# Editing a minibinder against an Actinomycetota transcriptional regulator

The starting design was an 89-residue minibinder that laid its first and third helices against a largely helical surface near the C-terminus of its target, a transcriptional regulator from Actinomycetota.

Target sequence: MTDNAVGTPAPGGHGYAKQKDAHIKRLRRIEGQIRGLQRMLEEDVYCIDILTQVSASTKGLQSFGLQLLEEHLRHCVADAAAQGPDAVDAKVQEATKAIERMLRS

Starting design: MSEEEKWKNVAIKVIKLLISVFEDLVERLLKKKEGEEKKELKKKAEEVVKEMKEAIEEVKEEKLSKEELVNKIIELLVAMLNVLKELVK

Backbone model:
């Protein structure tokens, strides 16, 4: 039995949930690509066509991760500024490490 | 050390970190690109690095407010992320 993974229902479409909804929509598109890969295997689609779709899905996930990070960085660095310059330094170091982990494979 | 001087030093340190991380990632990701796309993306990356280096000199030479320093850091971060998004595609 599923409980919608979200737990309690959030009010849909409210302003401060707006970034979350956009990100979930991007993930649903990628989920559709993964489901497409499953169908391609079931139908014995040519291997090279499957690999092309794998590449597209991988690029989609990387792009999603960078977009998520960009949208949060504008707020996180600005918020850290209220705490002082050392907090900004720490936040930027955290962000660059996350970028590196995401893109170094 | 004054708070103004500390903000200046942190801004310079942070921008230098961005240059280092960005150049390393660009070098690795450009190896996966070919032809005219590689040339165009390399040019975009070089423009961002130039902007970052110019920002360091501006921070050293100008009396920038805390808000201006923070905004400059944020916009450089966004500029490098936009190029990285293109490199991933």
């Amino acid at each position: 039995m599923t409980d919608n993974a979200v737990g309690t229902p959030a009010p849909g479409g409210h302003g401060y949930a707006k970034q979350k909804d956009a990100h979930i929509k991007r993930l649903r598109r990628i989920e559709g690509q993964i489901r497409g890969l499953q169908r391609m295997l079931e139908e014995d689609v040519y291997c090279i066509d499957i690999l092309t779709q794998v590449s597209a899905s991988t690029k989609g996930l990387q792009s999603f991760g960078l977009q998520l990070l960009e949208e949060h960085l504008r707020h996180c660095v600005a918020d850290a500024a209220a705490q002082g310059p050392d907090a900004v330094d720490a936040k930027v170091q955290e962000a660059t490490k996350a970028i590196e982990r995401m893109l170094r494979s | 050390m004054s708070e103004e001087e500390k903000w200046k030093n942190v801004a310079i340190k942070v921008i230098k970190l961005l240059i280092s991380v960005f150049e390393d990632l660009v070098e690795r990701l450009l190896k996966k690109k070919e032809g005219e796309e590689k040339k165009e993306l390399k040019k975009k990356a070089e423009e961002v690095v130039k902007e970052m280096k110019e920002a360091i000199e501006e921070v050293k030479e100008e009396k920038l407010s805390k808000e201006e320093l923070v905004n400059k850091i944020i916009e450089l971060l966004v500029a490098m992320l936009n190029v990285l998004k293109e490199l991933v595609k």

Every structure and outcome here was predicted by computer, and none was measured at the bench.

On binder helix 1, Trp7 rested against the target's Ala81, Gly84, Pro85 and Val88, and a row of aliphatic side chains continued toward the target's Leu103. Helix 3 added a second nonpolar row. Salt bridges joined the binder's Lys6, Lys13 and Lys85 to the target's Asp86, Asp89 and Glu70, respectively. Each candidate was made from, and compared with, the best design so far, called the working design.

## V70I

Binder Val70, on helix 3 against the target's Ala81, became isoleucine. The candidate was predicted to bind worse and was dropped. It could not be placed reliably on the target, so crowding by the extra carbon is only a guess.

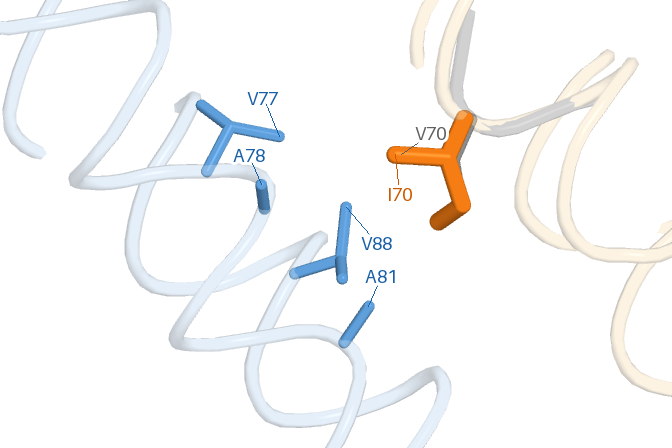
V70I near target Val77, Ala78 and Ala81, with the old side chain gray, the new one orange and target residues blue. The close-ups each come from a single predicted structure, whose polar contacts are dashed; the description keeps to bonds found in a majority of the models.

## W7F

Phenylalanine replaced binder Trp7, which covered the target's Ala81, Gly84, Pro85 and Val88. The calculation strongly disfavored this edit. No dependable pose emerged, but a smaller ring plausibly could not span that turn in the target.

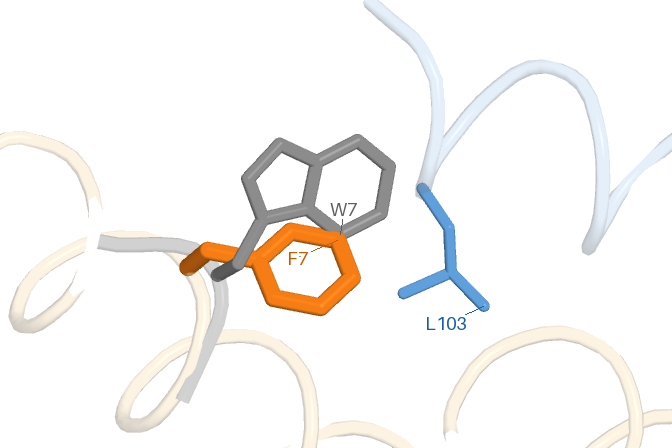
W7F and target Leu103, with the old binder superposed on the new pose.

## W7M and L77I

Binder Trp7, at that same turn, became methionine, while Leu77 on helix 3, which grazed the target's Leu73, Val77 and Val92, became isoleucine. The pair came out far behind in the prediction. Its placement was uncertain. Losing the indole may have mattered again, though the two effects could not be separated.

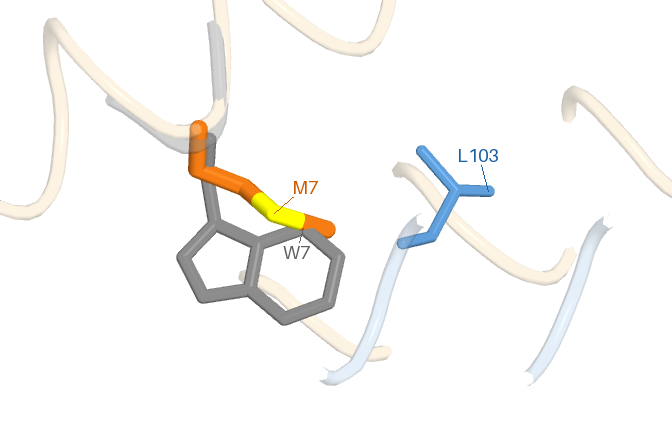
W7M and target Leu103, with the old binder overlaid on the new pose.

## W7G, K13D and K89Y

Glycine took the place of binder Trp7 at the turn. The binder's Lys13, paired with target Asp89, became aspartate, and its terminal Lys89, which brushed target Lys59, became tyrosine. This candidate underperformed badly in silico. No clear binding mode remained. Removing the ring and setting one acid beside another were both plausible causes.

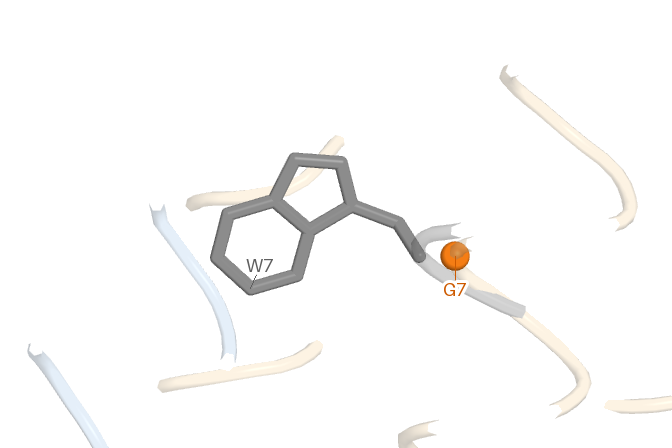
W7G, with the old binder superposed on the new pose.

## V14W

Binder Val14, midway along helix 1 against the target's Asp89 and Val92, became tryptophan. The edit was predicted to be harmful. The pose was too uncertain to interpret, although so large a ring may have held the helices apart.

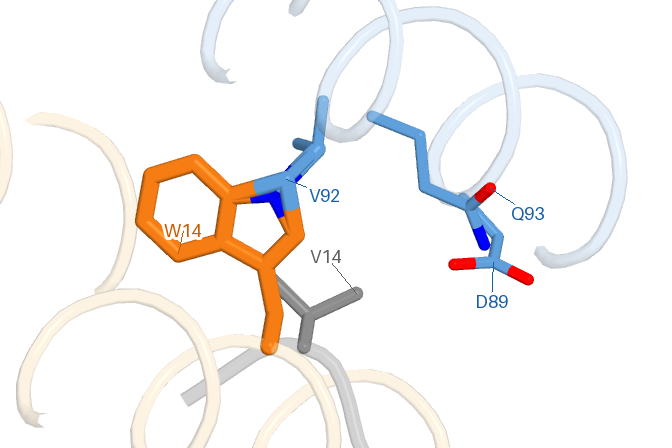
V14W beside target Asp89, Val92 and Gln93.

## V88Y

Near the end of helix 3, tyrosine replaced binder Val88, which touched the target's Gln62. The calculation disfavored it. No trustworthy contacts were available to explain why; perhaps the site lacked room for an aromatic ring.

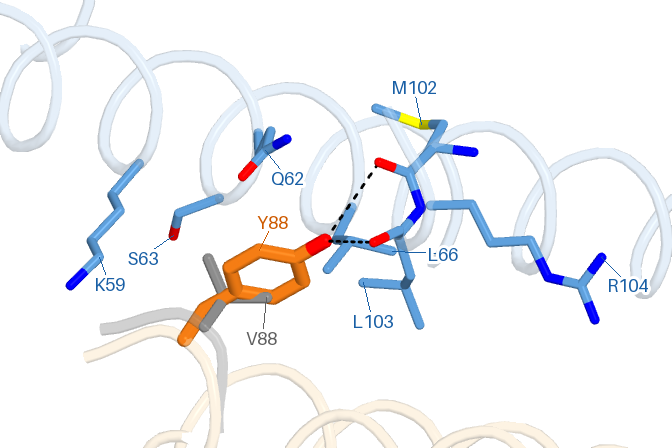
V88Y among target residues including Gln62, Ser63, Leu66 and Leu103.

## R28Y, V78H and K85V

Binder Arg28, near the like-charged target Arg104, became tyrosine, and binder Val78, against target Glu70 and Arg74, became histidine. Valine replaced binder Lys85, which lay on the target's Leu66, hydrogen-bonded to its Gln67 and paired with its Glu70. The candidate was predicted to bind much worse. It found no convincing pose. Valine cannot make lysine's polar interactions, but any of the edits could have contributed.

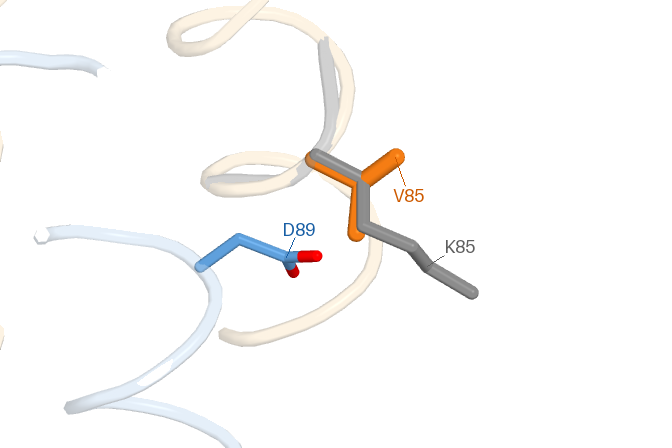
K85V and target Asp89, with the old binder overlaid on the new pose.

## V10I and V78I

Two binder valines became isoleucine: Val10, on the target's Pro85, and Val78, on the target's Glu70 and Arg74. Together they were predicted to be very harmful, leaving the start as the working design. The complex was poorly defined, and nothing showed why such small additions cost so much.

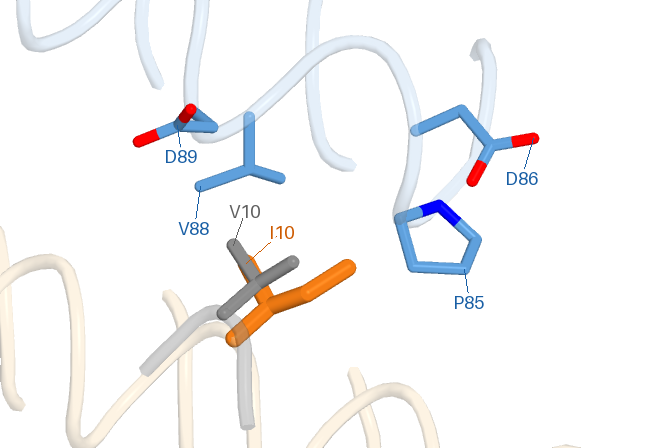
V10I beside target Pro85, Asp86, Val88 and Asp89.

## V14T

Threonine replaced binder Val14, which lay against the target's Asp89 and Val92. This candidate came out far ahead in the prediction and became the working design.

Thr14 kept the contact with target Val92 but no longer pressed on Asp89. Threonine has nearly valine's shape, with a hydroxyl in place of one methyl, which probably suited a spot between a hydrophobic side chain and a carboxylate. Contacts along helix 3 also shifted: binder Val88 traded target Gln62 for Leu66, while binder Ile74 and Val78 lost target Ala78 and Arg74, respectively.

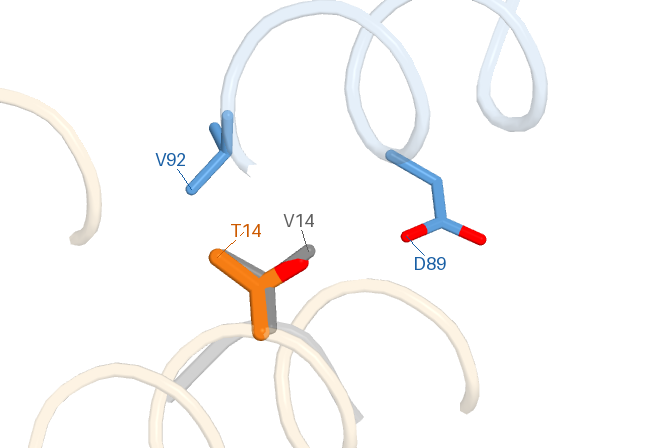
V14T beside target Asp89 and Val92.

## L17P and I74R

Binder Leu17, on helix 1 against target Gln93, became proline, and binder Ile74, on helix 3 against target Arg74 and Val77, became arginine. The pair underperformed in silico.

Pro17 only skimmed target Gln93, and the new arginine touched the target's Arg74 but not its Val77. Gains elsewhere, including a hydrogen bond from binder Thr14 to target Asp89, did not compensate. A proline within a helix and adjacent positive charges were both likely liabilities.

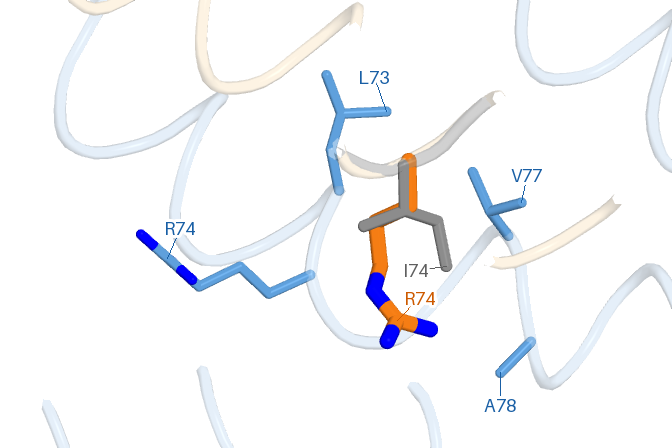
I74R near target Leu73, Arg74, Val77 and Ala78.

## R28Q

Binder Arg28, on helix 1 close to the target's Arg104, became glutamine. The edit was strongly disfavored by the calculation and was set aside.

Gln28 hydrogen-bonded to the backbone of target Leu103 and leaned on Arg104. Binder Asp24 also exchanged its proximity to target Glu100 for a salt bridge with that arginine. These contacts looked attractive and did not explain the outcome.

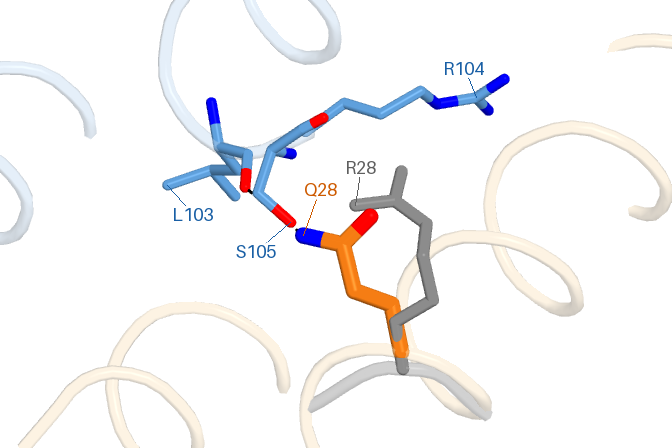
R28Q beside target Leu103, Arg104 and Ser105.

## T14M

Methionine replaced binder Thr14, which rested on the target's Val92. The candidate was predicted to bind far worse. Met14 reached target Val88 and Asp89 as well as Val92, while binder Lys13 lost its packing against Asp89. Taken with the tryptophan result, this suggested that the position needed a compact side chain more than extra contact.

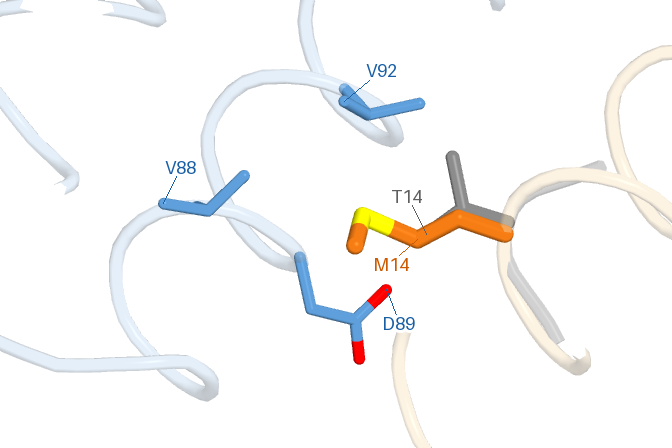
T14M beside target Val88, Asp89 and Val92.

## L18Q, K85R and V88K

Binder Leu18, lightly touching target Val92 and Thr96, became glutamine. Binder Lys85, on target Leu66 and paired with Glu70, became arginine, and binder Val88, against target Ser63, Leu66 and Leu103, became lysine. The combination fell far behind in the prediction.

Gln18 and Arg85 kept their predecessors' contacts. Lys88 hydrogen-bonded to target Gln62 and retained Leu103, but left Ser63 and Leu66. Making two hydrophobic positions polar may have been costly, though no edit was isolated.

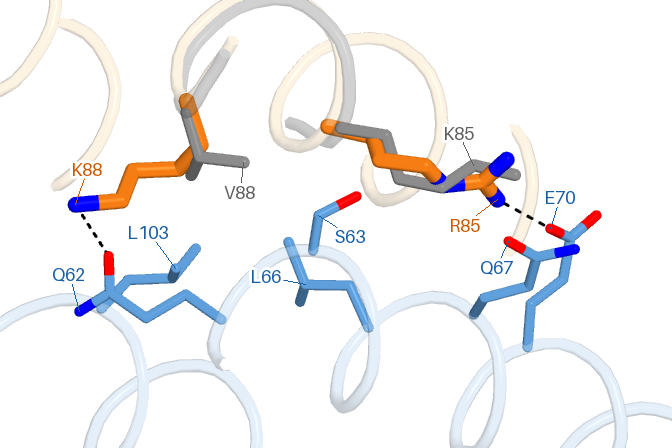
V88K and K85R near target Gln62, Ser63, Leu66, Glu70 and Leu103.

## E75D and K89Q

On helix 3, binder Glu75, salt-bridged to the target's Arg74, became aspartate. Binder Lys89, just reaching the target's Lys59, became glutamine. The calculation favored the pair, and both edits entered the working design.

Asp75 kept the salt bridge, and Gln89 brushed target Lys59 and Ser63. A shorter acid may have paid less to hold still, or removing a positive charge may have eased repulsion from Lys59. The contacts changed too little to decide.

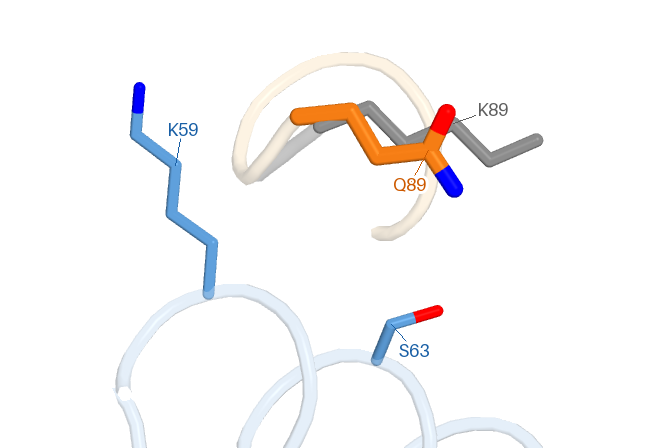
K89Q near target Lys59 and Ser63.

## L18I, R28Q and N71E

Three binder residues with only glancing contacts changed. Leu18, by target Val92 and Thr96, became isoleucine; Arg28, by target Arg104, became glutamine; and Asn71, by target Arg74, became glutamate. The set was predicted to be helpful and was carried forward.

Ile18 settled onto target Val92, and Glu71 formed a salt bridge with target Arg74. Gln28 again hydrogen-bonded to the target's Leu103 backbone and lay against Arg104. Because R28Q alone had been strongly disfavored, its companions may have outweighed it, or it may have behaved differently in this background.

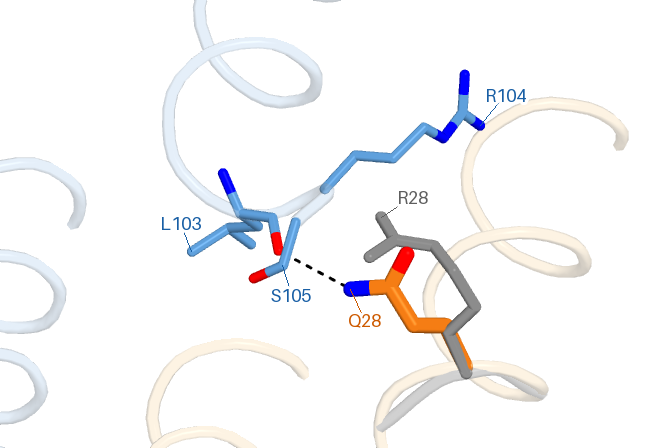
R28Q with target Leu103, Arg104 and Ser105.

## I74E

Glutamate replaced binder Ile74, which sat against the target's Arg74 and Val77. The candidate underperformed by a wide margin in silico.

Glu74 kept target Val77 and hydrogen-bonded to the Ala78 backbone. Neighboring residues found some new packing, but binder Lys66 and Val70 left target Ala81, and binder Glu71 lost its salt bridge. Another acid beside the binder's Glu71 and Asp75 may have concentrated too much charge where a nonpolar side chain fitted.

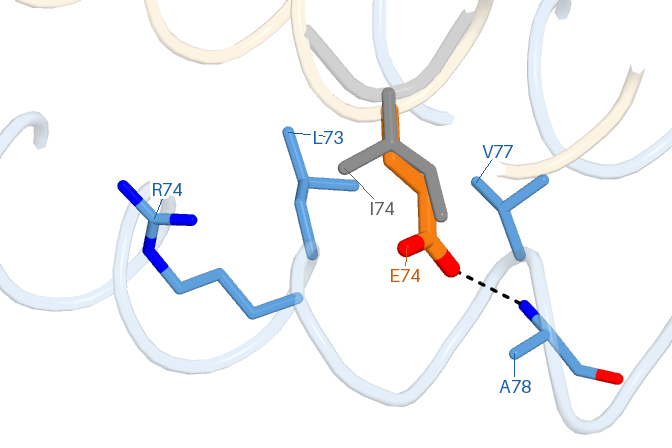
I74E near target Leu73, Arg74, Val77 and Ala78.

## V88P

Binder Val88, by then touching the target's Gln62, Ser63, Leu66 and Leu103, became proline. The edit was predicted to be severely harmful and was not kept. The binder's position was no longer well defined. Proline, lacking a backbone amide hydrogen, may have distorted the end of helix 3.

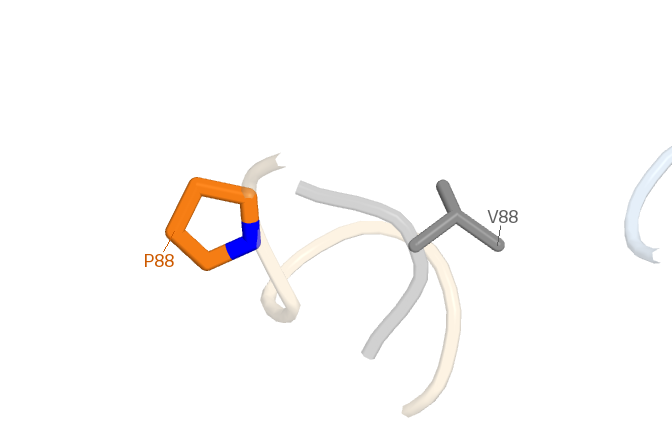
V88P, with the old binder superposed on the new pose.

## The final design and what the target wants

The best design carried V14T, L18I, R28Q, N71E, E75D and K89Q. It had a confidently modelled interface and was predicted to bind far better than the start.

Final design: MSEEEKWKNVAIKTIKLIISVFEDLVEQLLKKKEGEEKKELKKKAEEVVKEMKEAIEEVKEEKLSKEELVEKIIDLLVAMLNVLKELVQ

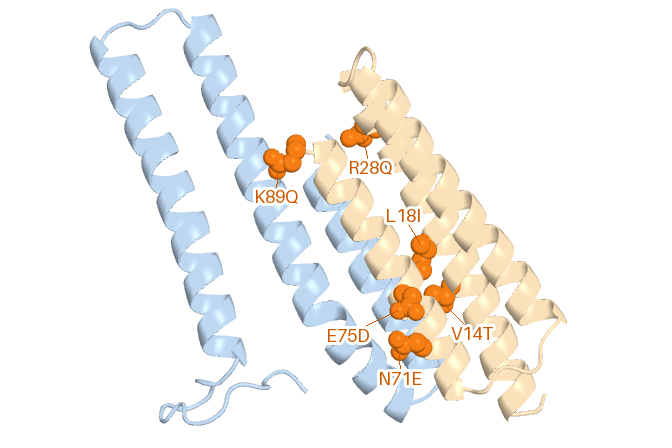
The final complex, with the target pale blue, the binder pale orange and the side chains that differ from the start as orange spheres.

On binder helix 1, the predictions favored tryptophan at position 7, covering the turn around target Pro85, and a small polar threonine at 14, beside target Val92. Single edits supported both. On helix 3 they favored retaining branched nonpolar residues: Val70 on target Ala81, Ile74 on target Val77, and Val88 by target Leu66 and Leu103.

Around this core, the favored design matched the target's charges, with binder Lys13 facing target Asp89, binder Lys85 facing target Glu70, and acids at 71 and 75 facing target Arg74. These choices, like binder Ile18 and Gln89, were tested only in combinations, and Gln28 was favored only alongside other edits.

The predictions argued against shrinking binder Trp7, enlarging positions 14, 70 or 88, charging position 74, or putting proline into the contact helices. Added contacts or hydrogen bonds did not by themselves ensure better predicted binding.